A binder for this archaeal DUF35 domain-containing protein faces a mixed surface. The site's strands expose hydrophobic side chains among serine and threonine hydroxyls, with acidic and basic residues nearby, so the problem is to cover the nonpolar patch while giving polar groups suitable partners. Every structure and outcome here comes from prediction, with no binding measured.

Target sequence: MGEVSRFWRESVHRYRLMGNQCGNCKRIFFPPRDVCPICHRESIGKMKEFTLSGNGTIESFSVVHDVPPAFTRQRPYIIAIIRLDDGPSVTGQIVDSDPGEVEMGKRVTSVFRRVAQEGESGIIEYGYKFVLA

Starting minibinder, 71 residues: DHRMLKARQLHLVAYFLFYGPSAASVRRAYDRFMRQYGAELSPEERRQVDEFAEEMRRNPDPATVEYYLAQ

Modelled complex:
């Protein structure tokens, strides 16, 4: 059973589609894991950064029309599971498409989008989203 | 294969993202989801959605939610 690493919760890796690869079995993970869930002890110190391509296929999705006022401009909100060509599946928003254009099996690619600016401090948060390819 | 269940869990995750990472927010998201989809769930699907919602209530970190669904 794989657990979300503390590194993932405290890093920008999820914003850049940065996972890791086990140096022992070569499997690629996203989010990145502290220890390979297959190799366990033999992978300690062997998890290497891996930048995912962001290209993949829609595995499942949901179209959410019932959004709170803060999300009105993002209606309808399309959330999907994307199977990346590199192996891992990721969850992300599909943008720039009408809901009728979204189907299981369609190709997508990642884009980075400005998500929020943290208050008056000026910290800008970016994240990945997906568009039909 | 649980494609329909996965889509319903994604819908619940969207509500969770809208309402924020607190136990109260998870309850509100769950109630809204069950109002929309509750009658369509089989007993097994209901149990899995309930377990997922309980996990989110205990661990309301958005990264954990996204990771769980990507499995």
């Amino acid at each position: 059973m794989g657990e979300v690493s503390r590194f993932w919760r405290e890093s920008v890796h999820r914003y850049r589609l940065m996972g890791n690869q086990c140096g022992n079995c070569k499997r690629i993970f996203f989010p990145p894991r502290d220890v390979c869930p297959i190799c366990h002890r033999e992978s300690i110190g062997k998890m290497k950064e891996f930048t995912l391509s962001g290209n993949g296929t829609i595995e499942s999705f949901s179209v959410v029309h019932d959004v709170p006022p803060a999300f009105t401009r993002q209606r309808p909100y399309i959330i999907a599971i994307i199977r990346l060509d590199d192996g891992p599946s990721v969850t992300g928003q599909i943008v720039d498409s009408d809901p009728g254009e979204v189907e299981m099996g369609k190709r997508v690619t990642s884009v980075f989008r400005r998500v929020a600016q943290e208050g008056e401090s000026g910290i800008i948060e970016y994240g990945y989203k997906f568009v039909l390819a | 294969d649980h494609r329909m269940l996965k889509a319903r869990q994604l819908h619940l995750v969207a509500y969770f993202l809208f309402y924020g990472p607190s136990a109260a927010s998870v309850r509100r998201a769950y109630d809204r989801f069950m109002r929309q989809y509750g009658a369509e769930l089989s007993p097994e699907e209901r149990r899995q959605v309930d377990e997922f919602a309980e996990e989110m209530r205990r661990n309301p970190d958005p990264a954990t939610v996204e990771y769980y669904l990507a499995q």

Residues belong to the binder unless marked as the target's. At the start, helix 1 lays Leu10, His11 and Phe18 along the target's strands and an adjoining loop, while helices 2 and 4 add further contacts. Each mutant is made from the current lead, initially this design.

## Mutant 1

Ala14→Met/Phe18→Leu, in helix 1, is predicted to destabilize the complex greatly. Ala14 had rested on target Val64, and Phe18 on target Val64, Val67, Pro68, Phe71 and Tyr77. The mutant cannot be placed reliably, so crowding at 14 and poorer coverage at 18 are only possible explanations.

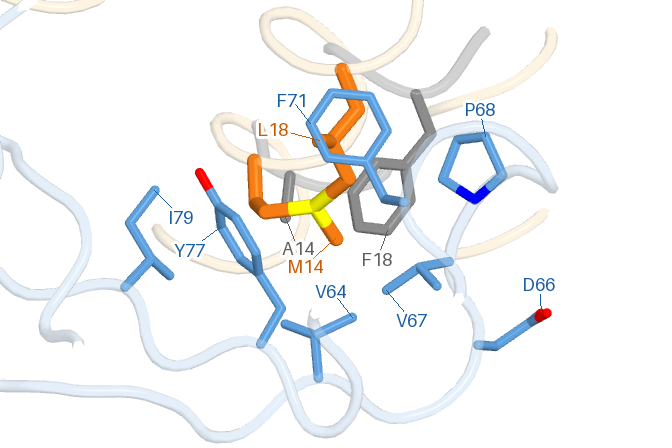
Phe18→Leu and Ala14→Met near target Val64, Phe71 and Tyr77, with old side chains gray, new ones orange and target residues blue. In every panel, a dashed line is a polar contact in that particular model; a bond that most other predictions lack is treated as absent in the text.

## Mutant 2

With Tyr15→Glu/Leu69→Tyr, in helices 1 and 4, the prediction is severe destabilization. Tyr15 had grazed target Val64 and Asp66, and Leu69 target Ile81 and Thr91. No dependable arrangement emerges, though glutamate might repel the target's aspartate.

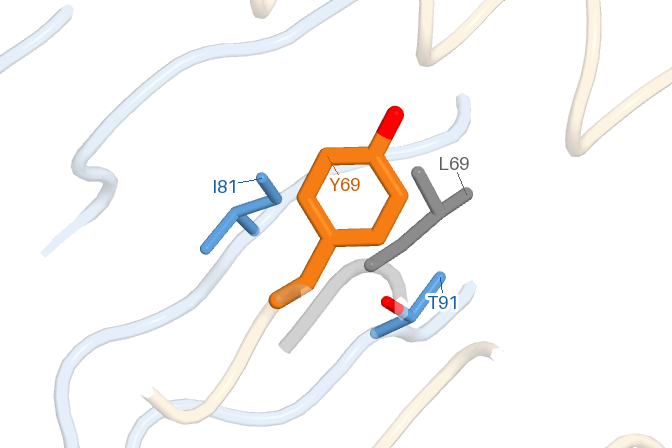
Leu69→Tyr beside target Ile81 and Thr91.

## Mutant 3

Phe18→Met/Ala63→Glu is predicted to stabilize the complex and becomes the current lead. Flexible Met18 keeps the ring's hydrophobic partners, while position 63, in helix 4, trades packing on target Trp8 for a salt bridge to target Arg33. The binder shifts, letting Tyr15 hydrogen-bond to the backbone of target Asp66 and Tyr19 meet target Pro68. Either mutation could be responsible.

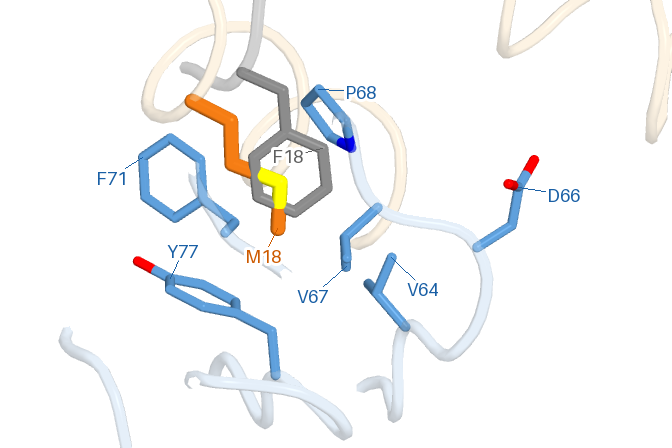
Phe18→Met among target Val64, Val67, Pro68, Phe71 and Tyr77.

## Mutant 4

Pro62→Tyr/Glu66→Ala, in helix 4, leaves predicted stability about the same and is not kept. Position 62 loses target Phe7, while Ala66 settles against target Thr91 with a backbone hydrogen bond. The binder moves and Glu63 loses its salt bridge, so gains and losses may cancel.

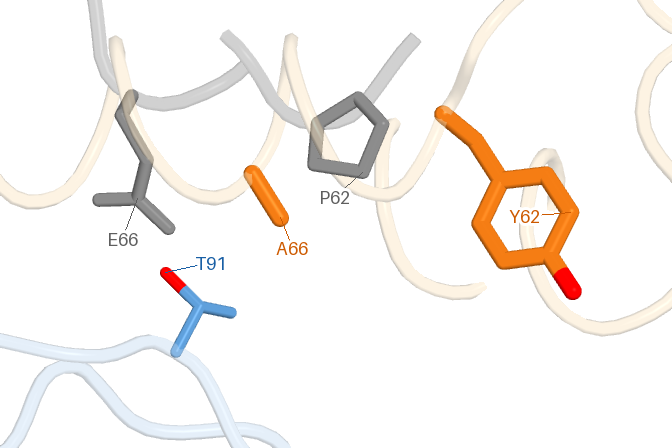
Glu66→Ala and Pro62→Tyr with target Thr91, the old binder overlaid on the new pose.

## Mutant 5

Leu10→Asn/Val65→Gly is predicted to destabilize the complex sharply, leaving no credible placement. Leu10 had nestled among target Ser60, Phe61, Ile79, Ala80 and Ile81, whereas Val65 only brushed target Thr91. A polar amide probably suits that largely nonpolar patch poorly, and glycine may also loosen helix 4.

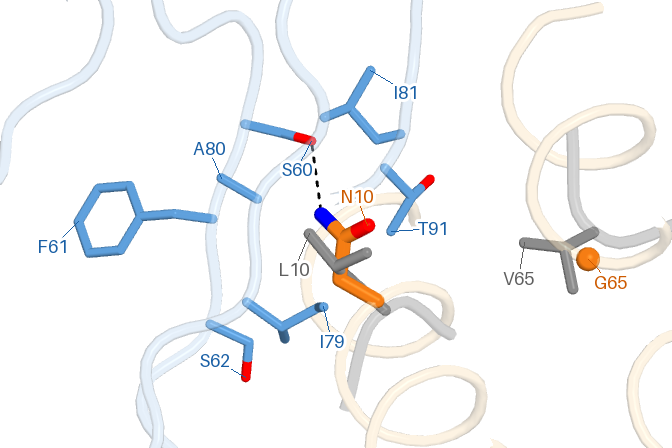
Leu10→Asn and Val65→Gly with target Phe61, Ile79, Ile81 and Thr91.

## Mutant 6

Asp1→Ser/Gln9→Leu brings predicted stabilization and is carried forward. Neither the N-terminal residue nor position 9 holds a lasting target contact before or after, and Val13 and Met18 each lose some packing. The contacts do not explain the gain; leucine may favor the folding of helix 1.

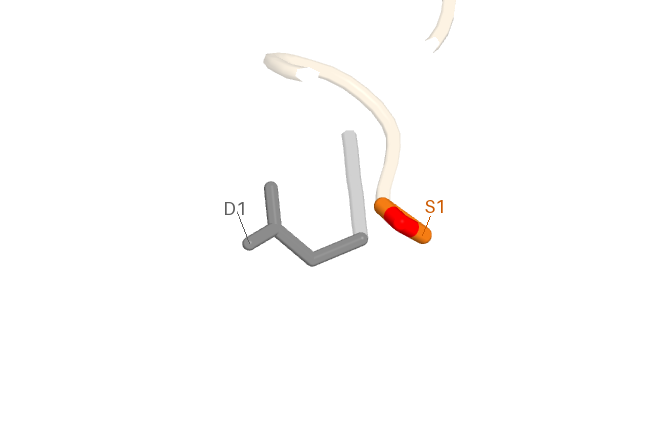
Asp1→Ser, with no target residue close enough to draw.

## Mutant 7

Arg8→Tyr/Arg32→Glu is predicted to stabilize the complex, making this the current lead. Position 8, in helix 1, stays off the interface. In helix 2, Arg32 had formed a salt bridge with target Asp66, and Glu32 now puts a like charge beside it, ordinarily a penalty. The accompanying shift may compensate: Tyr15 exchanges its bond to that aspartate's backbone for one to its side chain, Val13 regains target Ile79, and Met18 regains target Val64.

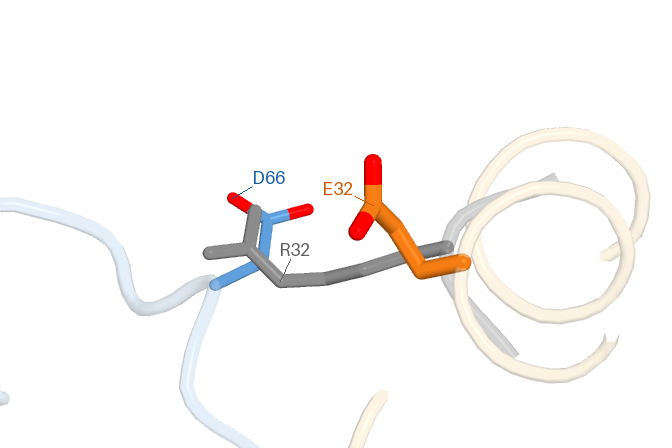
Arg32→Glu beside target Asp66, the old binder overlaid on the new pose.

## Mutant 8

For Tyr19→Phe/Glu63→Tyr, a large destabilization is predicted. Without its hydroxyl, residue 19 in helix 1 loses its hydrogen bonds to target Asp66 and retains only target Pro68. Tyr63 spreads over target Val4, Phe7 and Trp8, but His11 loses its bond to target Ser62. The added packing apparently cannot repay the polar losses.

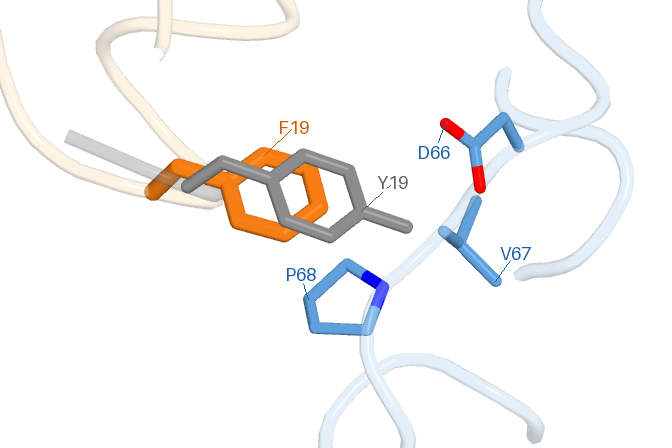
Tyr19→Phe near target Asp66, Val67 and Pro68.

## Mutant 9

Phe16→Met/Met18→Phe, in helix 1, is predicted to be roughly neutral, so the current lead stays. Position 16 lets go of target Trp8. Phe18 keeps target Val67, Pro68 and Phe71 and swaps target Val64 for Tyr77, suggesting that this patch accepts either hydrophobic side chain.

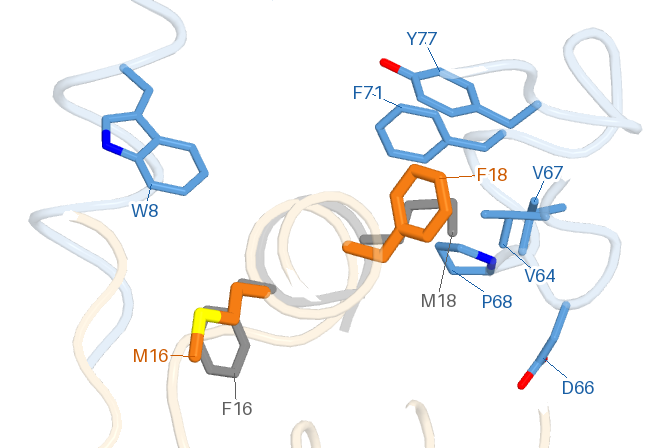
Met18→Phe and Phe16→Met with target Trp8, Val64, Pro68, Phe71 and Tyr77.

## Mutant 10

Tyr15→Phe/Glu32→Arg is predicted to destabilize the complex strongly. Arg32 recovers its salt bridge to target Asp66, but Phe15 has no hydroxyl to offer that residue, and Tyr19 loses its bonds there too. The tyrosine hydrogen bonds seem to matter more than the charge pair.

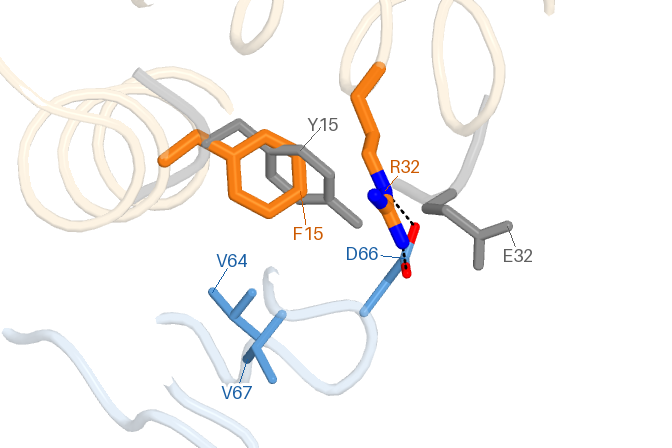
Tyr15→Phe and Glu32→Arg around target Val64, Asp66 and Val67.

## Mutant 11

Leu10→Phe/Pro62→Met makes the predicted complex far less stable. Phe10 keeps leucine's neighbors and adds target Ser62, while position 62 moves from target Trp8 to target Arg14. The binder shifts, breaking the bond from His11 to target Ser62 and contacts made by Arg3 and Lys6. The larger ring may be displacing helix 1.

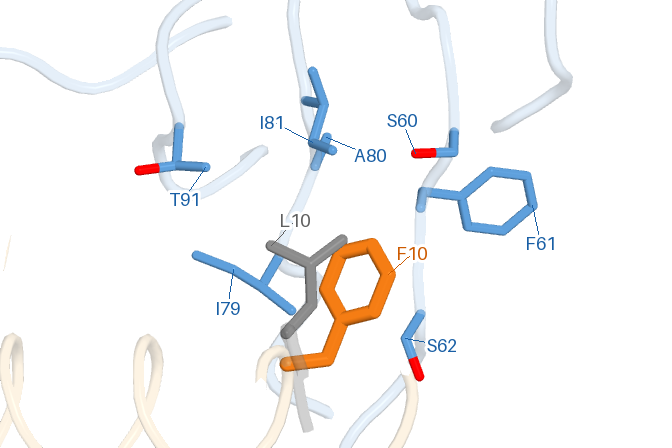
Leu10→Phe among target Ser60, Phe61, Ser62, Ile79 and Ile81.

## Mutant 12

Met4→Arg/Val26→Ala, in helices 1 and 2, is predicted to stabilize the complex and joins the current lead. Neither position engages the target steadily in either form, so the effect is presumably indirect. As the binder repositions, Glu66 gains packing and a backbone hydrogen bond with target Thr91, and Tyr15 switches back to the backbone of target Asp66.

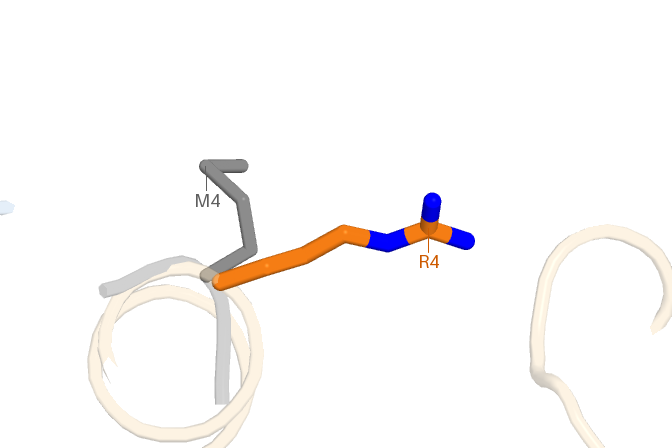
Met4→Arg, with no target residue near enough to show.

## Mutant 13

Lys6→Arg/Leu17→Arg, in helix 1, is predicted to destabilize the complex severely. Lys6 had lain against target Ile81, which Arg6 only skims. Arg17 reaches loosely toward target Phe71, Tyr77, Ile79 and Thr91, and Glu66 loses its backbone bond. An unpaired charge in these mostly nonpolar surroundings is a plausible cost.

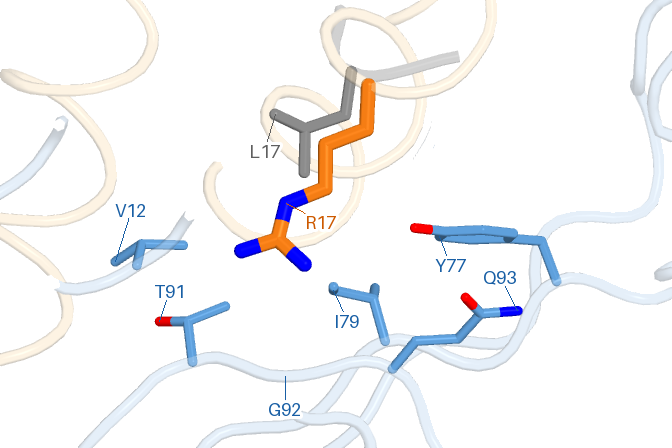
Leu17→Arg near target Tyr77, Ile79, Thr91 and Gln93.

## Mutant 14

With Ala7→Tyr/His11→Glu, in helix 1, predicted stability falls steeply. Glu11 preserves histidine's hydrogen bond to target Ser62 and its contact with target Val64. Tyr7 presses on target Phe61 and Ser62, which alanine hardly reached, and Leu10 loses target Ser60 and Ile81. Bulk at 7 may unseat the leucine, though the new charge could also contribute.

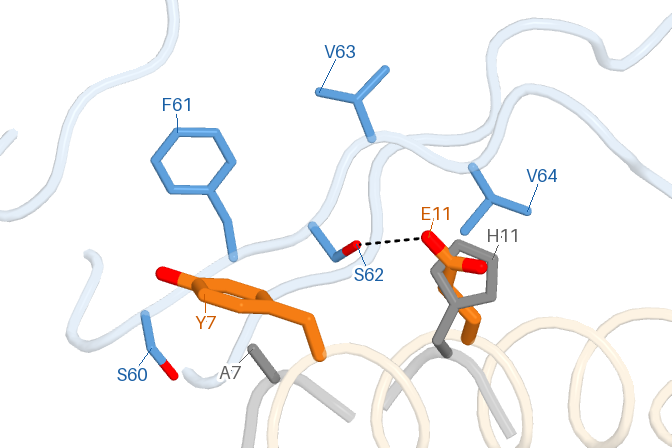
His11→Glu and Ala7→Tyr along target Ser60 through Val64.

## Mutant 15

Tyr15→Leu/Glu66→Leu is predicted to destabilize the complex. Leu15 gives up the hydrogen bond to the backbone of target Asp66 and most contact with target Val64. In helix 4, Leu66 keeps its hold on target Thr91 and adds target Tyr126, making position 15 the likelier source of the loss.

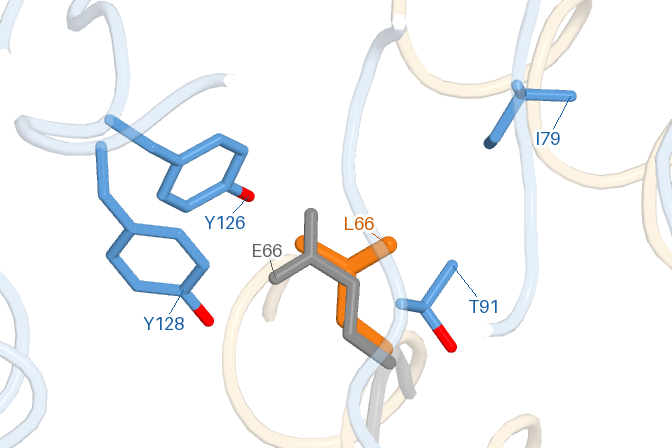
Glu66→Leu with target Ile79, Thr91, Tyr126 and Tyr128.

## Mutant 16

Asp61→Pro/Glu66→Met yields a large predicted destabilization. Loop residue 61 loses a marginal contact with target Arg9, while Met66 preserves the interactions with target Thr91. The binder shifts, parting Arg3 from target Met104 and Leu10 from target Ser60. The local contacts explain little; proline may constrain the approach to helix 4.

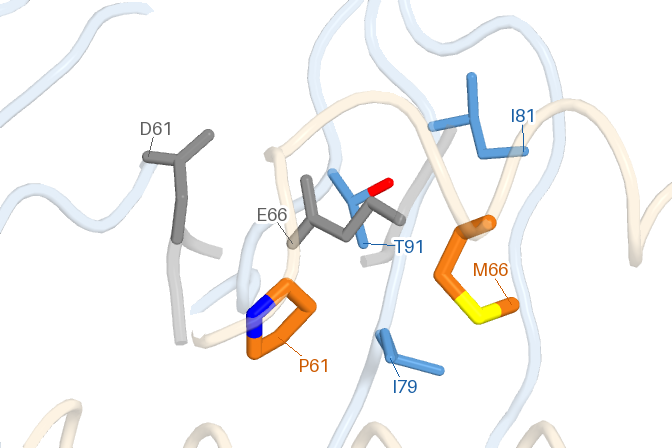
Glu66→Met and Asp61→Pro with target Ile79, Ile81 and Thr91, the old binder overlaid on the new pose.

## The resulting design

Mutant 12 is the best overall, with a complex predicted to be far more stable than the starting one. It carries Asp1→Ser/Met4→Arg/Arg8→Tyr/Gln9→Leu/Phe18→Met/Val26→Ala/Arg32→Glu/Ala63→Glu.

Final sequence: SHRRLKAYLLHLVAYFLMYGPSAASARRAYDEFMRQYGAELSPEERRQVDEFAEEMRRNPDPETVEYYLAQ

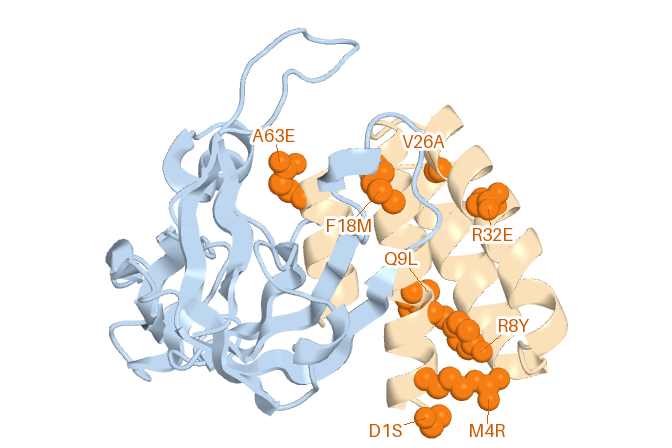
The whole final complex, target pale blue and binder pale orange, with side chains that differ from the start as orange spheres.

## What the target wants

The predictions favor an interface built on helix 1: leucine at 10 against target Phe61, Ile79 and Ile81, a hydrogen bond from His11 to target Ser62, and methionine or phenylalanine at 18 against target Val67, Pro68 and Phe71. They also favor small residues at 7 and 14, and tyrosines at 15 and 19 near target Asp66.

Helix 4 adds support. Glu63 ends up paired with target Arg14, Tyr67 lies against target Val4 and Pro31, and residue 66 bonds to target Thr91 through its backbone, which several side chains allow.

Because the mutations came in pairs, individual preferences remain inferences. The predictions argue against polarity or extra bulk at 10, arginines at 6 and 17, proline at 61, and giving up a tyrosine hydroxyl near target Asp66, even in exchange for a salt bridge.